# Side-chain chemistry at a nanobody–thioesterase interface

A binder that covers charged groups and exposed backbone must make up for the water it displaces from them. This site on a thioesterase from Pseudomonadota poses that problem across its N-terminal segment, neighbouring strands and C-terminal helix, where polar groups lie among hydrophobic side chains. All structures and binding effects described here are inferred by computation, and none is measured.

Target sequence: MSDAYKTYQGVIYPWHCDHMGHMNVMHYVGKFDEATWSLFSDMGLTGRRMRDEQKGMVAVEQNIQYKGELMAGDVVSVHSEIVKLTDKSATFRHEMRNVETGSIAAITTMTGLYFDRAARKAINLPDDIKAKLQDML

Starting nanobody: EVQLVESGGGLVQAGESLRLSCAASGSSIEGLRVGWYRQPPGKQREGVAAILTTGTPIYAESVKGRFAISKANAKNTVYLQMNSLRPEDTAVYYCKVRKGNTAYWGQGTQVTVSS

Co-folded model of the target and the binder:
Amino acid sequence: MSDAYKTYQGVIYPWHCDHMGHMNVMHYVGKFDEATWSLFSDMGLTGRRMRDEQKGMVAVEQNIQYKGELMAGDVVSVHSEIVKLTDKSATFRHEMRNVETGSIAAITTMTGLYFDRAARKAINLPDDIKAKLQDML
Amino acid sequence: EVQLVESGGGLVQAGESLRLSCAASGSSIEGLRVGWYRQPPGKQREGVAAILTTGTPIYAESVKGRFAISKANAKNTVYLQMNSLRPEDTAVYYCKVRKGNTAYWGQGTQVTVSS
């Protein structure tokens, strides 16, 4: 059982679910994305900072394993761990769990690349962000 | 609430080996992310090796093949075996354990590698 950094908690609503009664895969992806942005915000790499500095994080690879179904009314959490950090990129493992049962619903490994929008190329992560990734994870 | 005590640092010649130990108390480290970090003179602290919550070890490219991280849950201790040491490995080495949203750090142990 992972005791990793919590980056998301939310409820599954009926509009997340398809006609079969379980959460559609697009919302798994969406909740992992929310967890990623929450993690970056906690480290100071906020949406406002990136807009003001004309920077971005772009996903370059994501692998998702779907392990269990989620139903309307389930409460889910995401717990995150950095698994690789380079000068220009960060790779995260996110685990989505059903809060009540503790069961793993999905796992993703995702790599984000830091990008200069003005120069249209990958650039080094800011030193303060790299330091915070090490300290927070 | 987790306390970490590093040991095993010292002065060695290039090509020699050292084994660092990090004894944890206050909580079991089983299932927790554990790792070793280092701060070379005048530089920022950098990651060296970690064991993920999954049990998988990861390494910085500069130490792959030379360093080995391990965790003895029964002894509540994290190890770093450092082989084929180089002068650029000179740094203060820190042990880290993450429990939930809190990271716990040791005091650091000096490793100095002379040519």

Numbering is sequential along each chain and follows no antibody scheme. Every mutation is made in the binder, and each variant is compared with the baseline, the best design up to that point.

## 1. K99→P

Our calculations indicate that K99→P, in CDR3, strongly disfavors complex formation. The lysine only grazes target D3, yet the proline variant cannot be placed reliably on the target. Proline restricts the backbone and removes its amide hydrogen, so it may distort the loop.

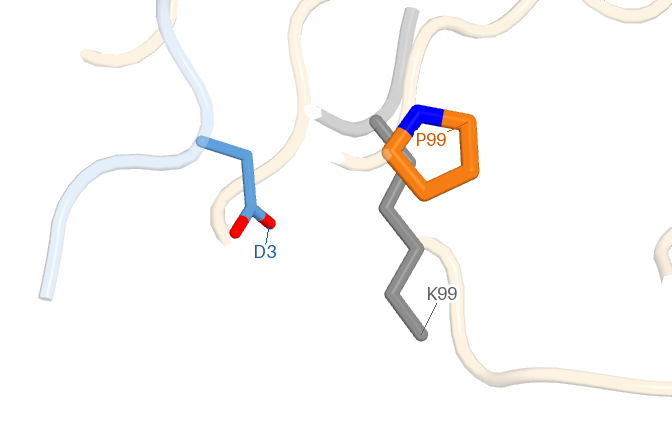
K99→P beside target D3, with the old side chain in gray, the new in orange and target residues in blue. Dashes in these pictures mark polar contacts in a single prediction; the text follows the consensus of the predictions, so the two can differ.

## 2. R33→T

Against the baseline, R33→T in CDR1 is predicted to be far worse. The arginine forms a salt bridge with target E81, hydrogen-bonds to the I82 backbone and packs against both residues. Threonine, short and neutral, probably cannot replace these interactions, and no dependable complex emerges.

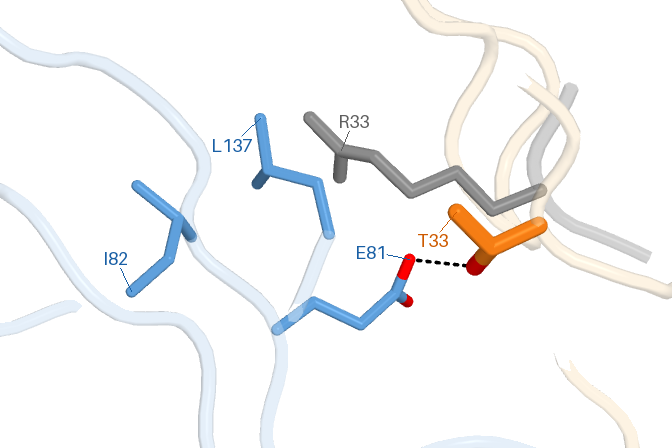
R33→T with target E81, I82 and L137.

## 3. K99→N

The computed verdict on K99→N is detrimental. Asparagine rests against target S2 in place of the lysine's light contact with D3. Losing a positive charge near that aspartate may contribute, although such sparse contacts settle little.

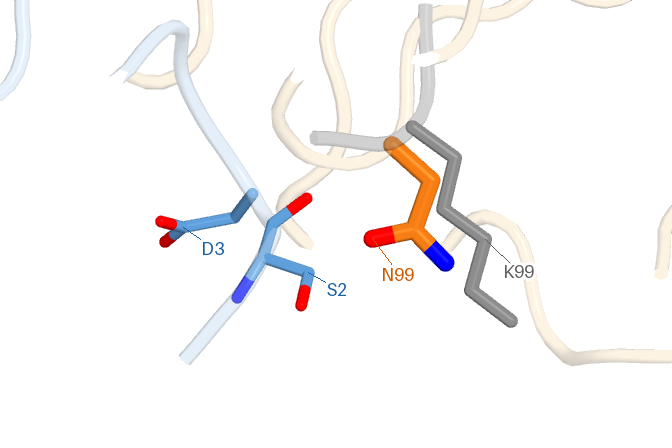
K99→N with target S2 and D3.

## 4. R98→S

Modelling indicates that R98→S, in CDR3, strongly disfavors association. The arginine hydrogen-bonds to the backbone of target D135, M136 and L137 and lies against the last two. Serine is presumably too short to reach this end of the chain, and the variant finds no convincing binding mode.

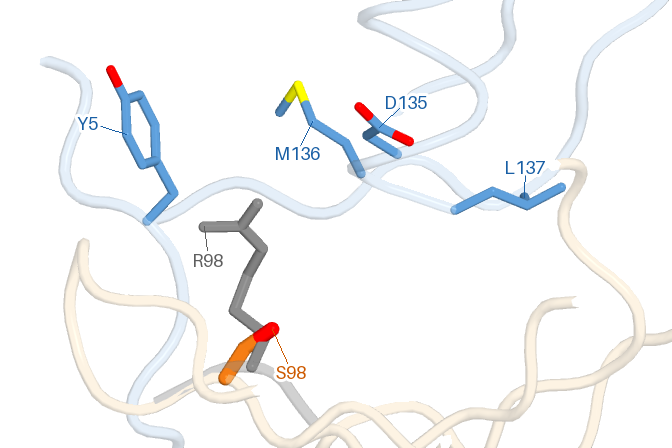
R98→S with target Y5, D135, M136 and L137.

## 5. R33→H

R33→H falls far below the baseline in the predictions. With histidine, the binder's position on the target is uncertain. Shorter than arginine and mostly uncharged at neutral pH, histidine seems ill suited to pairing with target E81 while also reaching the I82 backbone.

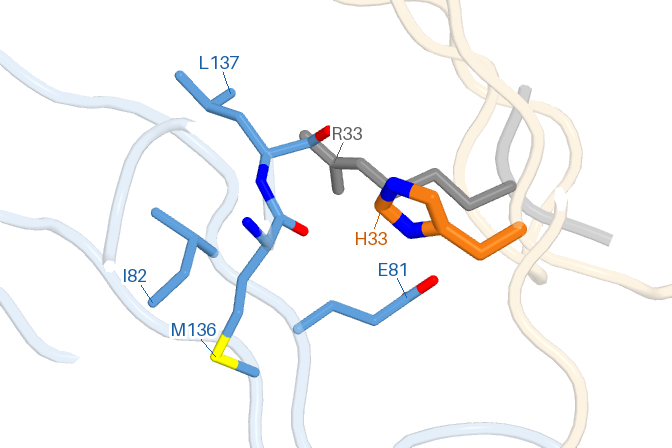
R33→H with target E81, I82, M136 and L137.

## 6. N101→L

The CDR3 mutation N101→L is computed to be highly detrimental. Asparagine sits against target Y5 and hydrogen-bonds to the K6 backbone, whereas the leucine variant yields no trustworthy arrangement. Leucine is similar in size but nonpolar, which suggests that this strand needs a hydrogen-bonding partner.

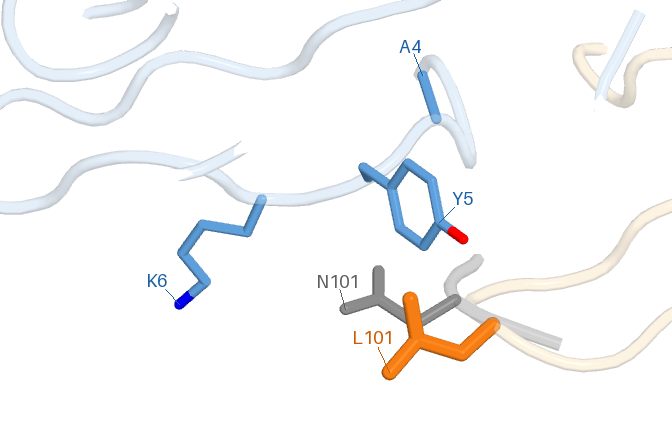
N101→L with target A4, Y5 and K6.

## 7. R98→Q

Our calculations indicate that R98→Q favors complex formation, and this variant becomes the baseline. Glutamine gives up the arginine's bonds to the target's C-terminal backbone and only brushes D3 and Y5.

Other contacts shift with it. Binder R33 gains a hydrogen bond to the target M136 backbone, and framework Y37 now packs against target D135 and bonds to the L137 backbone. Binder K96 loses its bonds to the backbone of target Q134 and L137. The benefit may therefore be indirect, with glutamine letting the target's C-terminus settle differently against the nanobody.

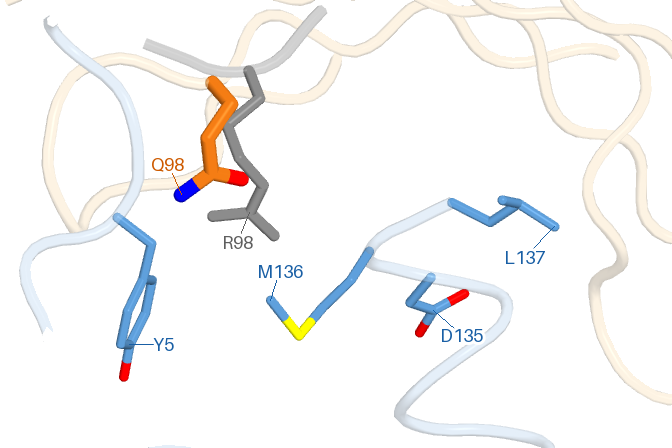
R98→Q with target Y5, D135, M136 and L137.

## 8. I58→N

Relative to the new baseline, I58→N in CDR2 is predicted to be worse. Isoleucine lightly touches target V83 and L137, while asparagine hydrogen-bonds to the V83 backbone. Binder R33 gains a bond to the target L137 backbone, but binder Y37 loses its packing there and G100 its backbone bond to target Y5. The new bonds may not repay the cost of desolvating an amide among hydrophobic neighbours.

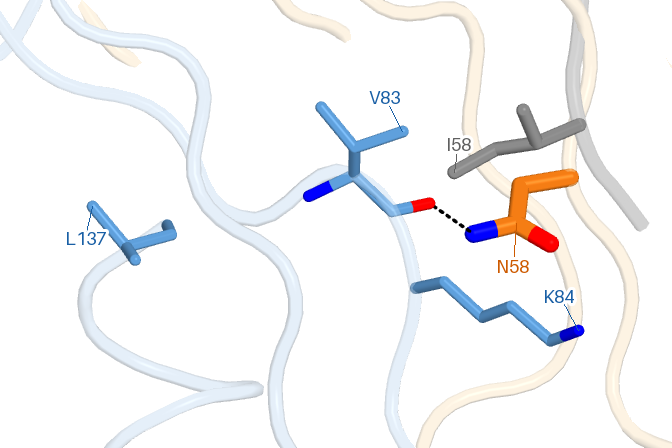
I58→N with target V83, K84 and L137.

## 9. K96→F

The computed effect of K96→F, in CDR3, is severely detrimental. In this baseline the lysine donates a hydrogen bond to the backbone of target D135. Phenylalanine removes both donor and charge while adding a rigid ring, any of which could explain why no reliable complex is obtained.

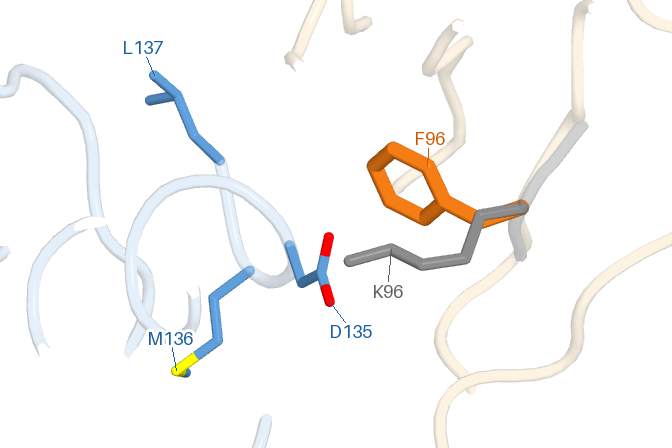
K96→F, laid onto the earlier design's pose, with target D135, M136 and L137.

## 10. I58→F

The models indicate that I58→F strongly disfavors binding. The ring packs against target V83, K84 and L137, where isoleucine only skims V83 and L137. These added contacts do not explain the loss, though the ring may be too bulky to fit without strain.

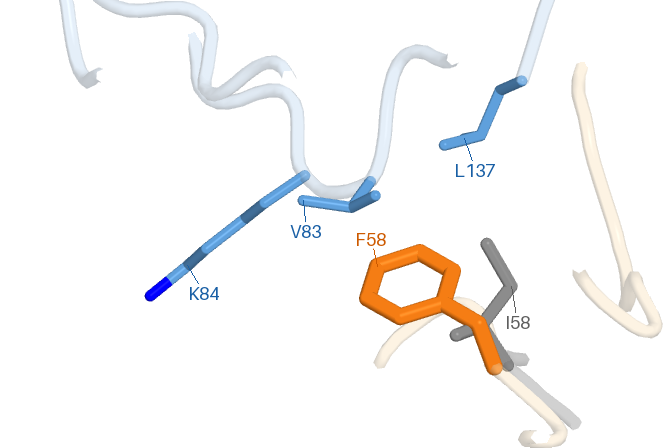
I58→F with target V83, K84 and L137.

## 11. R33→S

R33→S is predicted to fare far worse than the baseline. Here the arginine pairs with target E81, packs against E81 and L137, and bonds to the backbone of I82 and M136. Serine, like threonine and histidine, leaves the complex poorly defined, consistent with a need for both length and positive charge.

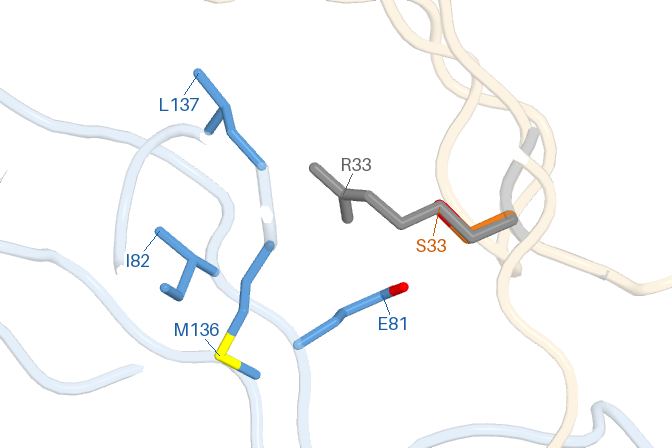
R33→S with target E81, I82, M136 and L137.

## 12. Q98→N

The calculations judge Q98→N detrimental. The shorter amide trades faint contacts with target D3 and Y5 for faint ones with D3, M136 and L137. Binder R33 loses its bond to the target M136 backbone, and binder Y37 its packing against target D135 and L137. Removing one methylene thus appears to undo part of the arrangement that accompanies glutamine.

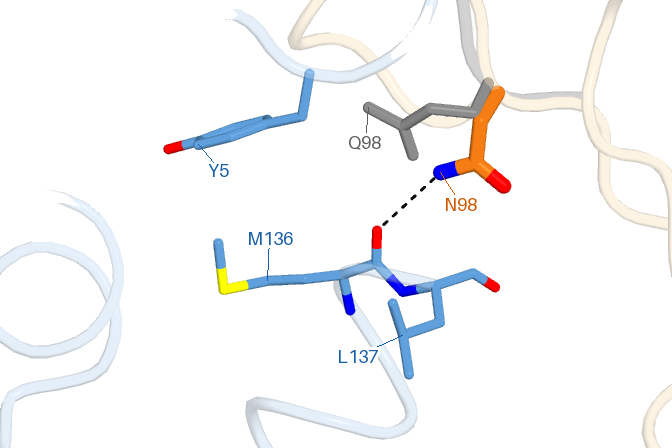
Q98→N with target Y5, M136 and L137.

## 13. G100→A

Our calculations indicate that G100→A, in CDR3, disfavors complex formation. Glycine makes main-chain hydrogen bonds to the backbone of target D3 and Y5, and alanine keeps only the bond to D3. The added methyl group may hinder the close approach or loop conformation that glycine permits.

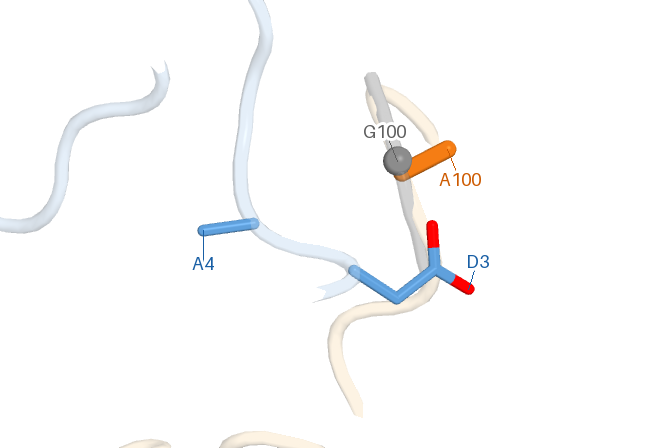
G100→A with target D3 and A4.

## 14. T53→S

T53→S, in CDR2, is predicted to be about equivalent to the baseline, and threonine is retained. Serine preserves the backbone and side-chain hydrogen bonds to target E81 but loses the packing, and binder G100 loses its backbone bond to target Y5. The threonine methyl apparently contributes little while the hydroxyl remains.

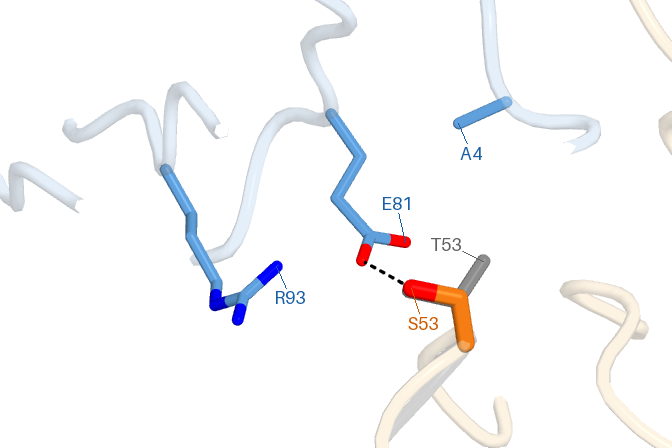
T53→S with target A4, E81 and R93.

## 15. L52→N

The computed verdict on L52→N, in CDR2, is strongly detrimental. Leucine lies across target E81 and V83, whereas the asparagine variant has no well-determined placement. A polar amide is probably a poor cover for the valine and the aliphatic stem of the glutamate.

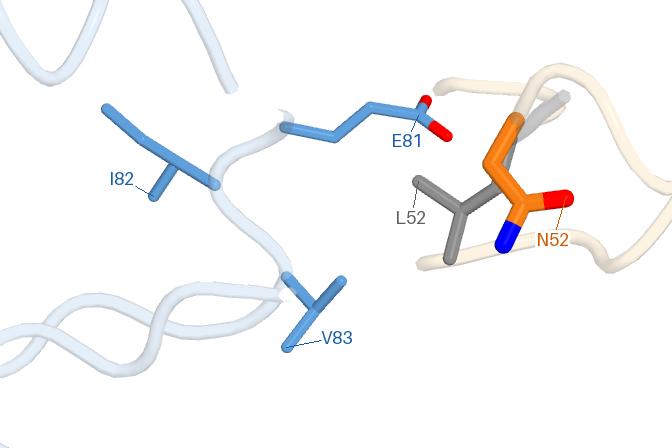
L52→N with target E81, I82 and V83.

## 16. L52→M

Modelling indicates that L52→M favors association, and it is carried forward with Q98 as the baseline. Methionine keeps the packing against target E81 and V83 and extends it to R93. The gain comes despite the loss of hydrogen bonds from binder R33 and G100 to the backbone of target M136 and Y5, respectively. A longer, flexible, nonpolar chain may follow the strand surface better than branched leucine.

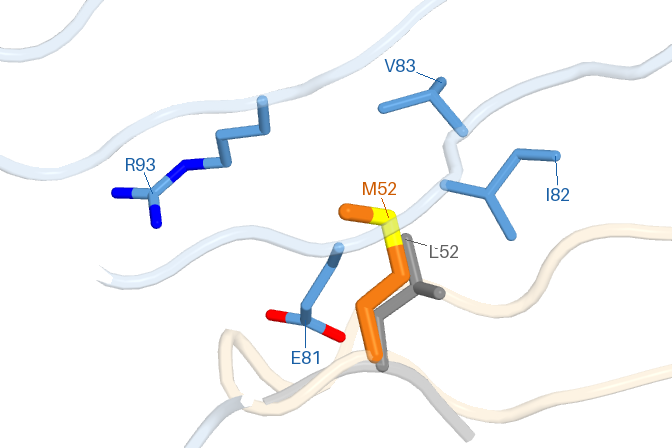
L52→M with target E81, I82, V83 and R93.

## 17. Q98→Y

Compared with this baseline, Q98→Y is predicted to be far worse. Glutamine sits loosely between the target's termini, just touching D3, Y5, M136 and L137. The tyrosine variant gives no credible bound geometry, perhaps because its ring crowds that space.

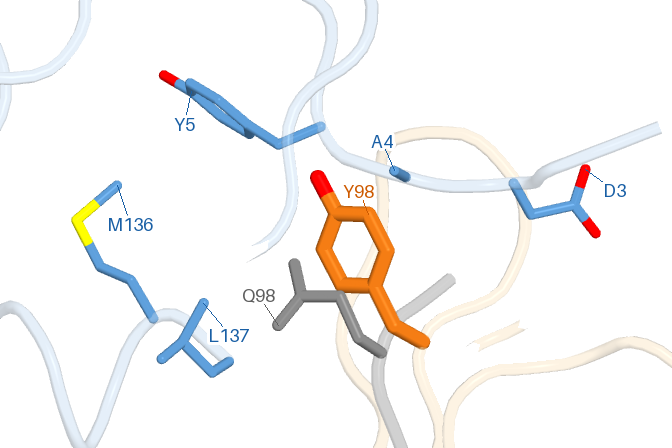
Q98→Y with target D3, A4, Y5, M136 and L137.

## 18. I58→F in the M52 background

I58→F is again computed to be highly detrimental. Isoleucine now packs against target V83, and phenylalanine adds K84 and L137, while binder M52 loses its contact with target R93. A large penalty in both backgrounds suggests that the ring itself fits poorly.

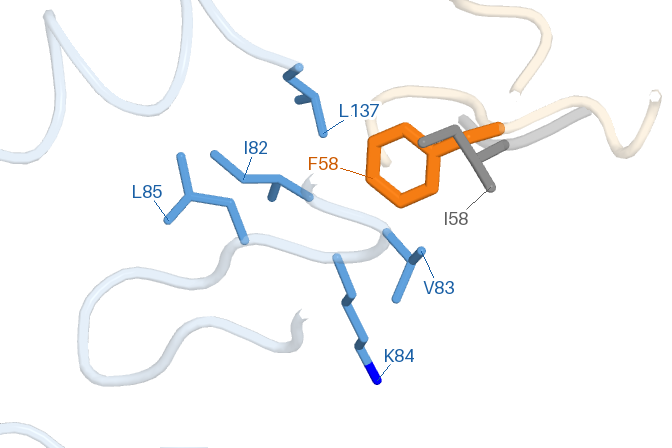
I58→F with target I82, V83, K84, L85 and L137.

## The resulting design and the demands of the site

The best design carries R98→Q and L52→M. It is predicted to be far better than the starting nanobody, and its interface is modelled with confidence.

Final nanobody: EVQLVESGGGLVQAGESLRLSCAASGSSIEGLRVGWYRQPPGKQREGVAAIMTTGTPIYAESVKGRFAISKANAKNTVYLQMNSLRPEDTAVYYCKVQKGNTAYWGQGTQVTVSS

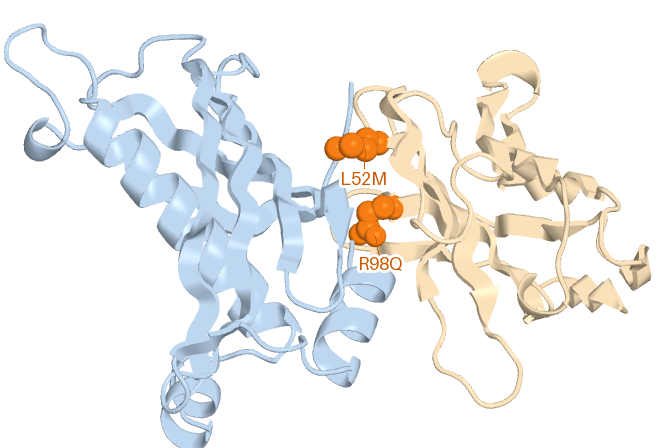
The whole final complex, with the target in pale blue, the binder in pale orange and the side chains that differ from the start as orange spheres.

Over the target's strands, the predictions favor arginine at binder position 33, long and charged enough to join target E81 to nearby backbone. Position 52 prefers a flexible hydrophobic chain over target E81, V83 and R93, and position 53 accepts either threonine or serine against target E81. At position 58, isoleucine suits target V83 better than an amide or an aromatic ring.

At the target's termini, the predictions favor backbone hydrogen bonding. Binder G100 and N101 bond to target D3 and K6, and binder K96 to target Q134 and L137, while glutamine is the best residue tried at position 98 despite making little direct contact. Framework Y37, R45, G47 and W105 also meet target Q134 or D135, although no variant tests them.

The calculations argue against shorter, neutral side chains at binder position 33, asparagine at 52 or 58, aromatic rings at 58, 96 or 98, anything shorter than glutamine at 98, and the replacements tried at 99 to 101. Overall, they favor polar partners for the target's exposed backbone and moderately sized hydrophobic groups over its strands.